Scientist: What surface does the binder cover on this signal transduction histidine kinase from Chloropicon?

The target, possibly a single domain, is: MDDEEFVKQLLEEFDKEFWEAMEKIRVGLKTGELEETKIAAHSIKGSAAVFGATDLSEAAKVLEHALKNGETECQDDLTKMADKIESCFKSVDRESLASVMM

The starting 91-residue minibinder is: MSRRERILRLMREYLDRGEVRPFNRGFREGRVTGLIMYDREVGFLTLARWERGRLSVEKIDTEDMSDEEILRLVEEFLEEAERIAEELDRQ

Predicted structure:
């Protein structure tokens, strides 16, 4: 049993789940399906917080908060929030995350 | 006190304190490695285990769950990890 392989597989699952949630966010913003978009942002916030990806978690919280409060009148603002989430994810230091796990 | 009983006690104490920081607990049960992650603020419970080169991950939305329901899920997960570890030891 290799704890390094366990951590690696968990991070790969996190990556997969992130892109699935990100797709739901992008689609939901285009279709107006805001409840599903909010749920996806909420999921990213939680996963990122657990893995210590603080900037990513905060970016997801900003979108979730806007959706909870009905601050949805400017589509360009919502799209910028989604872009920030993706940008933060791409900036996550995977070696630091692996060392925080377990 | 067994590992399962100790982890459940620690998680109950975490839940009773109302702490907002995540509860993260790794464990090893024979050839099974497991991880329990719960973020109360987000409302998601993640139950991950690794055995025989396979990853099993269950992510559970706990928004509509009581603390006792959450603890029962963790107990069932720990019991399953023990069962699998015993099976692996017999092989």
């Amino acid at each position: 049993m290799d704890d390094e392989e366990f951590v690696k597989q968990l991070l790969e699952e996190f990556d997969k789940e992130f892109w699935e949630a990100m797709e739901k966010i992008r689609v939901g913003l285009k279709t107006g399906e805001l409840e599903e978009t909010k749920i996806a942002a909420h999921s990213i916030k939680g996963s990122a917080a657990v893995f210590g990806a603080t900037d990513l978690s905060e970016a997801a919280k900003v979108l979730e908060h806007a959706l909870k409060n009905g601050e949805t009148e400017c589509q360009d603002d919502l799209t910028k929030m989604a872009d920030k989430i993706e940008s933060c994810f791409k900036s996550v230091d995977r070696e630091s995350l692996a060392s925080v796990m377990m | 006190m067994s590992r399962r009983e100790r982890i459940l006690r620690l998680m109950r104490e975490y839940l009773d304190r109302g702490e907002v920081r995540p509860f993260n607990r790794g464990f090893r049960e024979g050839r099974v490695t497991g991880l329990i992650m719960y973020d109360r603020e987000v409302g998601f419970l993640t139950l991950a285990r690794w055995e025989r080169g396979r990853l099993s991950v269950e992510k559970i939305d706990t928004e509509d769950m009581s603390d006792e329901e959450i603890l029962r899920l963790v107990e069932e997960f720990l019991e399953e990890a023990e069962r699998i570890a015993e099976e692996l030891d017999r092989q």

Colleague: Its strands lie across the target's helices, from nonpolar Phe6 and Leu10, past acidic Glu17, to the stretch from His42 to Phe51. The structures and binding effects are all computed, so they are plausible estimates rather than measurements.

Scientist: The binder's Ala48, on strand 3, rests against target Phe6. How does changing alanine 48 to arginine compare with the start?

Colleague: Its predicted affinity falls short, and the binder has no reliable placement. A long, charged side chain probably fits poorly beside that aromatic ring.

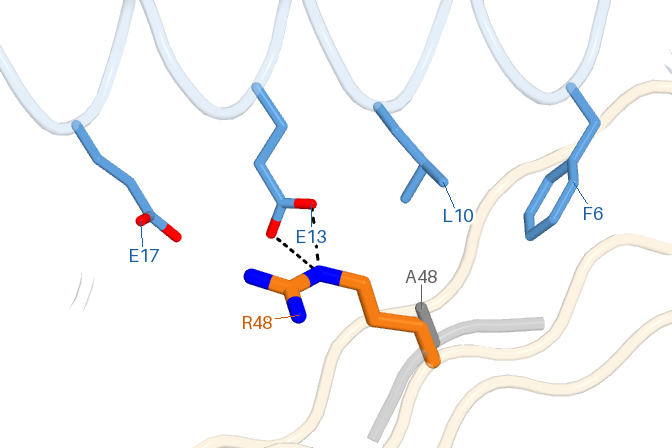
Alanine 48 to arginine, with the old side chain gray, the new one orange, and target Phe6, Leu10, Glu13 and Glu17 blue. These views use one predicted model apiece and draw its polar contacts as dashes; only those that persist from model to model count as bonds in the text.

Scientist: Binder Thr33, on strand 2, touches target Phe6. Its loop residue Val42 meets target His42, Lys45 and Gly46, with a backbone hydrogen bond to the histidine. Does changing threonine 33 to isoleucine and valine 42 to glutamine reduce binding?

Colleague: Yes, predicted binding drops. The complex is too uncertain to show which change is responsible.

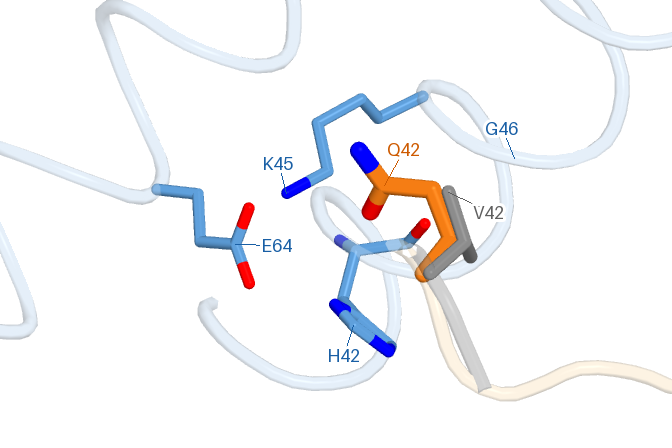
Valine 42 to glutamine, overlaid on the earlier pose near target His42, Lys45 and Gly46.

Scientist: In the binder's loops, Arg31 has no steady contact and Glu41 grazes target His42. Should we expect improvement from arginine 31 to tyrosine and glutamate 41 to glutamine, plus alanine 48 to leucine against target Phe6?

Colleague: No, expect a decline, with no clear docking. Both larger replacements for Ala48 fare poorly, hinting at limited room, though the loop changes could also matter.

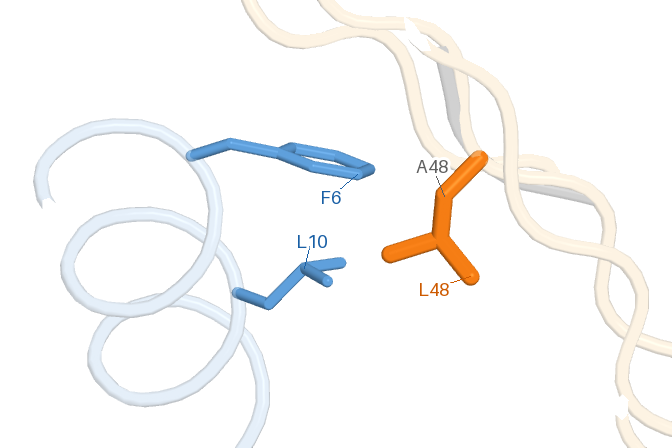
Alanine 48 to leucine, overlaid on the earlier pose near target Phe6 and Leu10.

Scientist: Binder Lys59, on strand 4, forms a salt bridge with target Glu17 and hydrogen bonds with Ser43 and Ser47. Binder Glu29, on strand 1, has no regular partner. How does glutamate 29 to isoleucine with lysine 59 to leucine compare?

Colleague: It is predicted to trail the start, and its placement is uncertain. Leucine cannot make lysine's polar bonds, which may explain the loss.

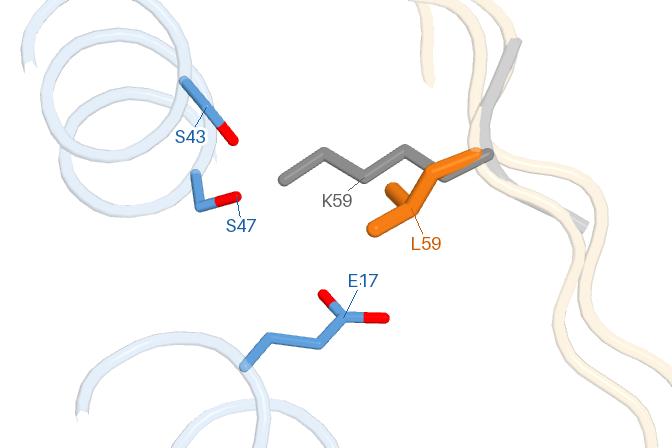
Lysine 59 to leucine, overlaid on the earlier pose near target Glu17, Ser43 and Ser47.

Scientist: On binder strand 3, Arg49 brushes target Phe6, while Trp50 covers target Met1, Glu5, Phe6 and Gln9. Arg52, in the following loop, lacks steady contact. Does changing arginine 49 to leucine, tryptophan 50 to asparagine and arginine 52 to threonine weaken binding?

Colleague: Yes, in the prediction it does. No dependable pose emerges, but losing tryptophan's broad ring is a plausible cause.

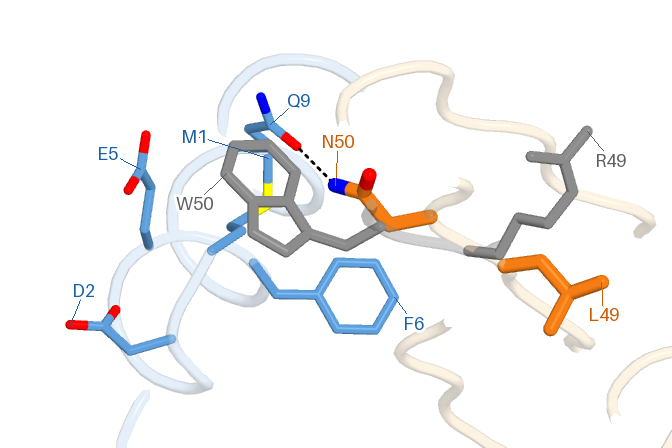
Tryptophan 50 to asparagine and arginine 49 to leucine, near target Met1, Glu5, Phe6 and Gln9.

Scientist: Binder Arg28, on strand 1, pairs with target Asp3, Thr33 meets target Phe6, and Val57, on strand 4, skims target Leu10. Would arginine 28 to isoleucine, threonine 33 to isoleucine and valine 57 to asparagine help?

Colleague: No, expect a large decline, without a settled arrangement. Removing the salt bridge may contribute, although that change is not isolated.

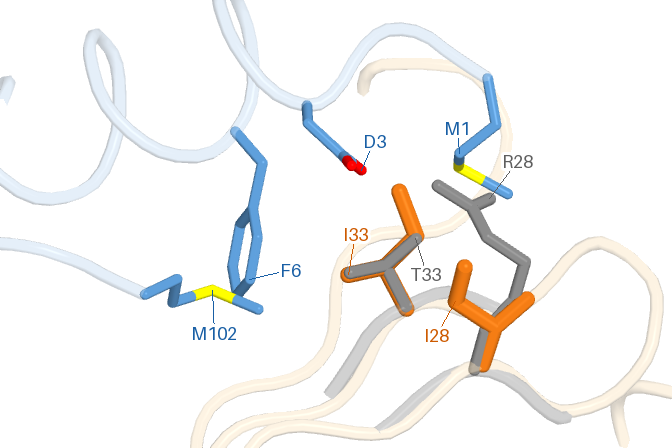
Threonine 33 to isoleucine and arginine 28 to isoleucine, overlaid on the earlier pose near target Asp3 and Phe6.

Scientist: Binder Thr46, on strand 3, has no consistent target contact. How does threonine 46 to arginine compare with the start?

Colleague: It is predicted to outperform it by far, and becomes the best design so far. Arg46 forms a salt bridge with target Glu17 and lies against Val50 and Phe51. Arginine seems to suit this mixed patch because its hydrocarbon stem can cover nonpolar groups while its charged tip reaches the acid.

The pose also shifts. Binder Val32 replaces Thr33 against target Phe6, while binder Leu35 and Phe44 gain target Met101 and Ser47, respectively.

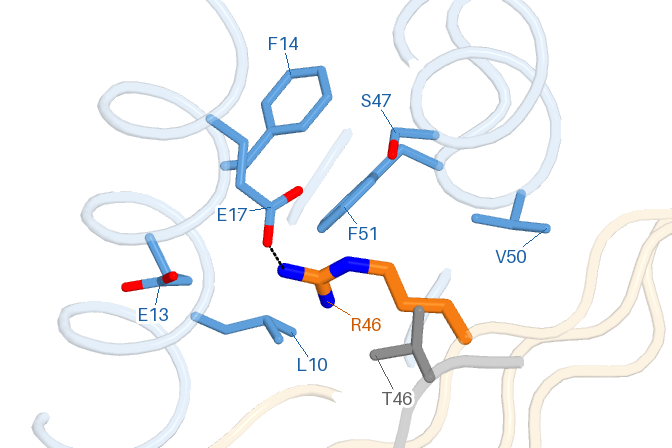
Threonine 46 to arginine, near target Glu17, Ser47, Val50 and Phe51.

Scientist: With Arg46 carried forward, binder Arg28 still pairs with target Asp3, and Val42 touches target Lys45 and Ala49. Does changing arginine 28 to glutamine and valine 42 to proline reduce binding?

Colleague: Yes, predicted binding falls sharply, and the docking becomes unclear. Glutamine lacks the charge, and proline restricts the loop's backbone, so either could be responsible.

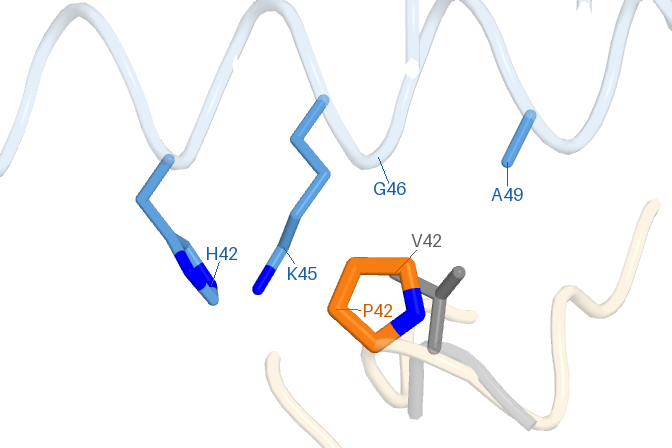
Valine 42 to proline, overlaid on the earlier pose near target Lys45 and Ala49.

Scientist: Binder Met37, on strand 2, sits against target Val50 and Phe51, while Val57 only grazes target Glu13 and Glu17. Should methionine 37 to tryptophan with valine 57 to histidine improve things?

Colleague: No, expect a steep decline. Trp37 touches target Val50 and Met101 and hydrogen bonds to the Val50 backbone, but loses Phe51. His57 meets target Leu10. Binder Pro22 and Asn24 both lose their hold on target Val50, suggesting that the bulky ring disrupts a patch where flexible methionine fits.

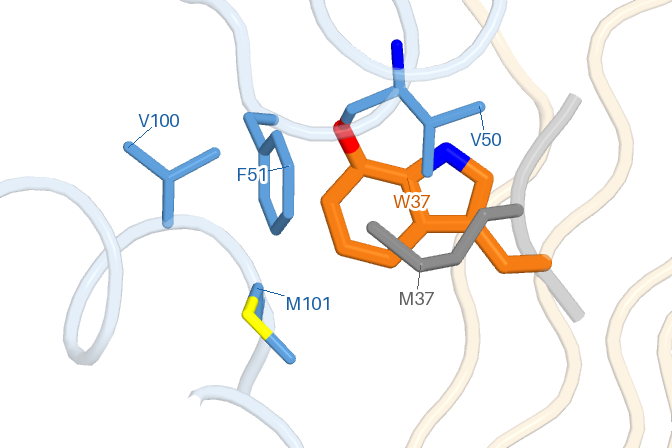
Methionine 37 to tryptophan, near target Val50, Phe51 and Met101.

Scientist: Binder Asp39, on strand 2, touches target Ala49, Trp50 now covers target Phe6 and Leu10, and Glu58, on strand 4, has no stable contact. How does a mutant with aspartate 39 to histidine, tryptophan 50 to aspartate and glutamate 58 to isoleucine compare?

Colleague: Its computed affinity falls far below the best design so far, with no trustworthy pose. A small acid is probably a poor substitute for a ring covering nonpolar side chains, though the other changes may contribute.

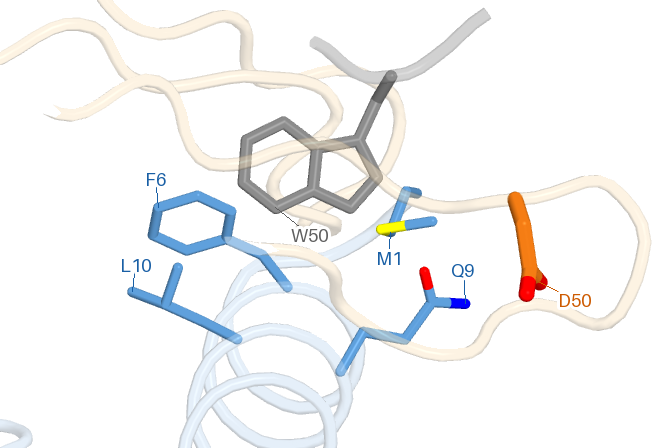
Tryptophan 50 to aspartate, overlaid on the earlier pose near target Phe6 and Leu10.

Scientist: Binder Phe44, on strand 3, lies over target Gly46 and Ser47. Does phenylalanine 44 to tryptophan reduce binding?

Colleague: Yes, the predicted loss is large. Trp44 instead contacts and hydrogen bonds to target His42. Binder Arg46 loses target Val50, and binder Leu55 loses target Glu13. Glycine leaves a shallow spot on the helix that may fit a phenyl ring better than the larger indole.

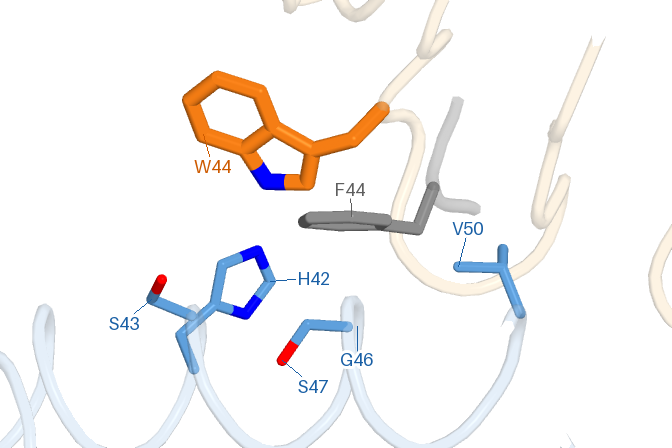
Phenylalanine 44 to tryptophan, near target His42, Gly46 and Ser47.

Scientist: Together, binder Asp39, Val42 and Phe44 cover target Lys45, Gly46, Ser47 and Ala49. Would aspartate 39 to leucine, valine 42 to tyrosine and phenylalanine 44 to glutamine be an improvement?

Colleague: No, expect much weaker binding. In a shifted pose, Leu39 keeps target Ala49, Tyr42 covers target Lys45, Gly46 and Ala49, and Gln44 moves to target Val50, which binder Arg46 loses. The new contacts may not make up for the missing phenylalanine.

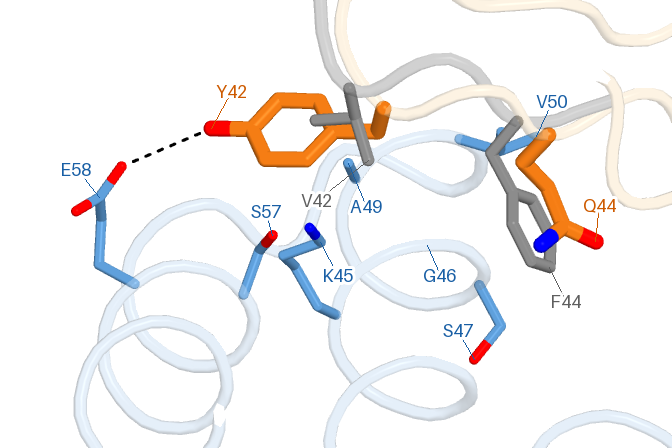
Valine 42 to tyrosine and phenylalanine 44 to glutamine, near target Lys45, Gly46, Ala49 and Val50.

Scientist: How does phenylalanine 44 to proline alone compare, replacing that ring over target Gly46 and Ser47?

Colleague: It falls short in predicted affinity. Pro44 makes no lasting contact, and binder Asp39 and Val42 lose target Ala49. Proline offers less surface and lacks a backbone amide hydrogen, so it may also disturb the strand.

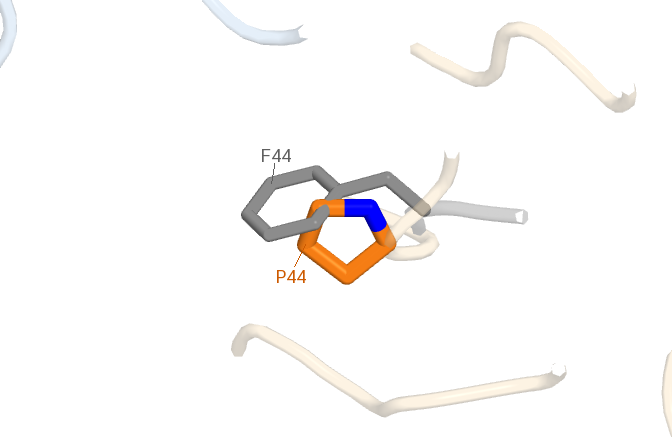
Phenylalanine 44 to proline, with the old binder overlaid on the new pose.

Scientist: Binder Arg28 pairs with target Asp3, Tyr38 on strand 2 brushes target Val50, and Asp61 on strand 4 hydrogen bonds to target His42. Does changing arginine 28 to lysine, tyrosine 38 to valine and aspartate 61 to glutamine reduce binding?

Colleague: No, predicted binding holds about level, though the changes are not kept. Lys28 preserves the salt bridge, Val38 still skims target Val50, and Gln61 rests against target His42 without the hydrogen bond. A positive charge may be enough at binder position 28.

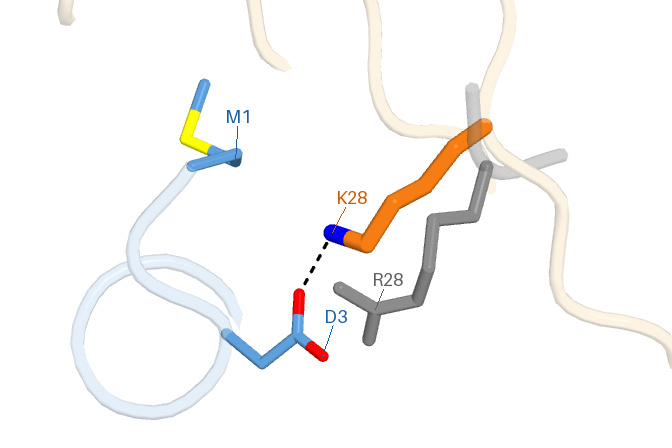
Arginine 28 to lysine, near target Met1 and Asp3.

Scientist: Binder Val42 meets target Lys45 and Ala49, Phe44 covers target Gly46 and Ser47, and Trp50 covers target Phe6 and Leu10. Should we expect gains from valine 42 to leucine, phenylalanine 44 to serine and tryptophan 50 to tyrosine?

Colleague: No, expect a large drop. Leu42 keeps only target Lys45, Ser44 has no steady partner, and Tyr50 touches target Met1, Glu5 and Phe6 but misses Leu10. Binder Met37 and Arg46 also lose target Phe51. Thinner nonpolar coverage is a likely cause.

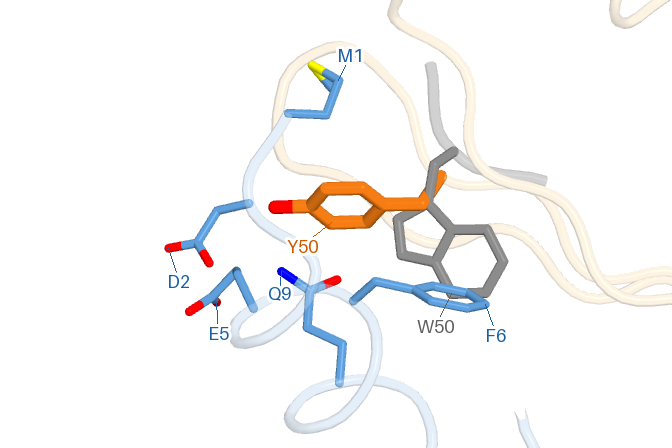
Tryptophan 50 to tyrosine near target Met1, Glu5 and Phe6, with the old binder overlaid on the new pose.

Scientist: Along binder strand 2, Thr33 now lacks steady contact, Leu35 touches target Phe6 and Met101, and Asp39 meets target Ala49. How do threonine 33 to asparagine, leucine 35 to valine and aspartate 39 to methionine together compare?

Colleague: They are predicted to outperform the best design so far, and all are kept. Asn33 hydrogen bonds to target Asp3 and replaces binder Val32 against target Phe6. Val35 touches target Phe6 and Leu10, and Met39 keeps target Ala49. The added bond, valine's preference for strands and a nonpolar neighbor for alanine could each help.

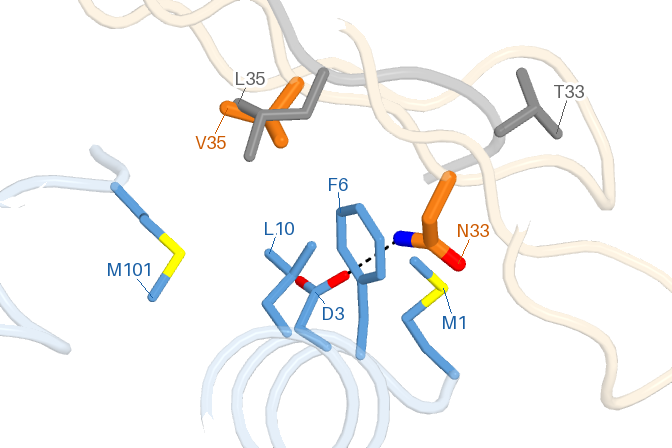
Leucine 35 to valine and threonine 33 to asparagine, near target Asp3, Phe6 and Leu10.

Scientist: Binder Glu13, on helix 1, has no regular target contact, and Gly26, on strand 1, just reaches target Met101. Does changing glutamate 13 to arginine and glycine 26 to leucine reduce binding?

Colleague: No, it increases predicted binding, and both are kept. Leu26 nestles against target Asp3, Phe6, Val7 and Met102. Binder Arg28 and Asn33 gain hydrogen bonds to the target's Met1 backbone, although Asn33 loses its bond to target Asp3 and binder Leu55 leaves target Phe6. Leucine probably fills space that glycine leaves empty. Arg13 makes no steady contact, so contacts cannot explain any part it plays.

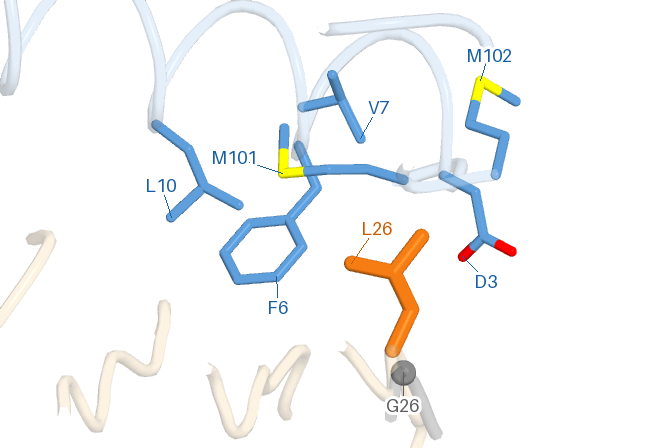
Glycine 26 to leucine, near target Asp3, Phe6, Val7 and Met102.

Scientist: Which design is best overall?

Colleague: The one carrying Arg13, Leu26, Asn33, Val35, Met39 and Arg46. It is predicted to bind far better than the start, with a confidently modelled interface. Its sequence is: MSRRERILRLMRRYLDRGEVRPFNRLFREGRVNGVIMYMREVGFLRLARWERGRLSVEKIDTEDMSDEEILRLVEEFLEEAERIAEELDRQ

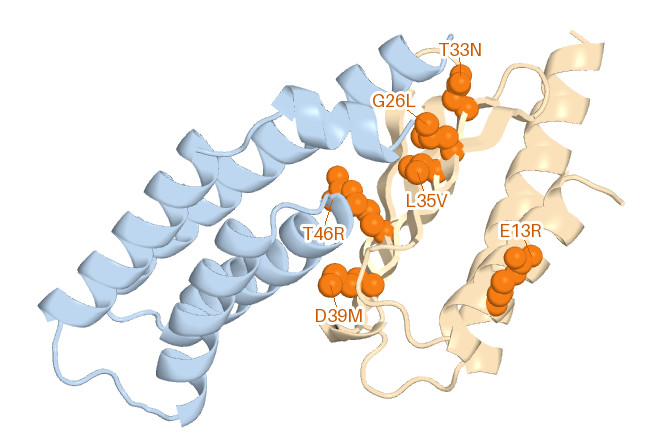
The final complex, with the target pale blue, the binder pale orange and side chains that differ from the start as orange spheres.

Scientist: So what does this target want from a binder?

Colleague: The predictions most clearly favor arginine at binder position 46, joining Lys59 at target Glu17 while covering target Val50 and Phe51. Nearby, they favor phenylalanine at 44 over target Gly46 and Ser47, and probably flexible methionine at 37.

Around target Phe6, the evidence comes from combined changes. It points to nonpolar Leu26, Val35 and Trp50 on the binder, bordered by a hydrogen-bonding side chain at 33 and a positive charge at 28 for target Asp3.

The predictions argue against replacing binder Phe44 or enlarging Ala48 and, less directly, against shrinking Trp50 or removing the charges at 28 and 59. They also suggest that a new hydrogen bond is a poor trade when it displaces well-fitted nonpolar contacts.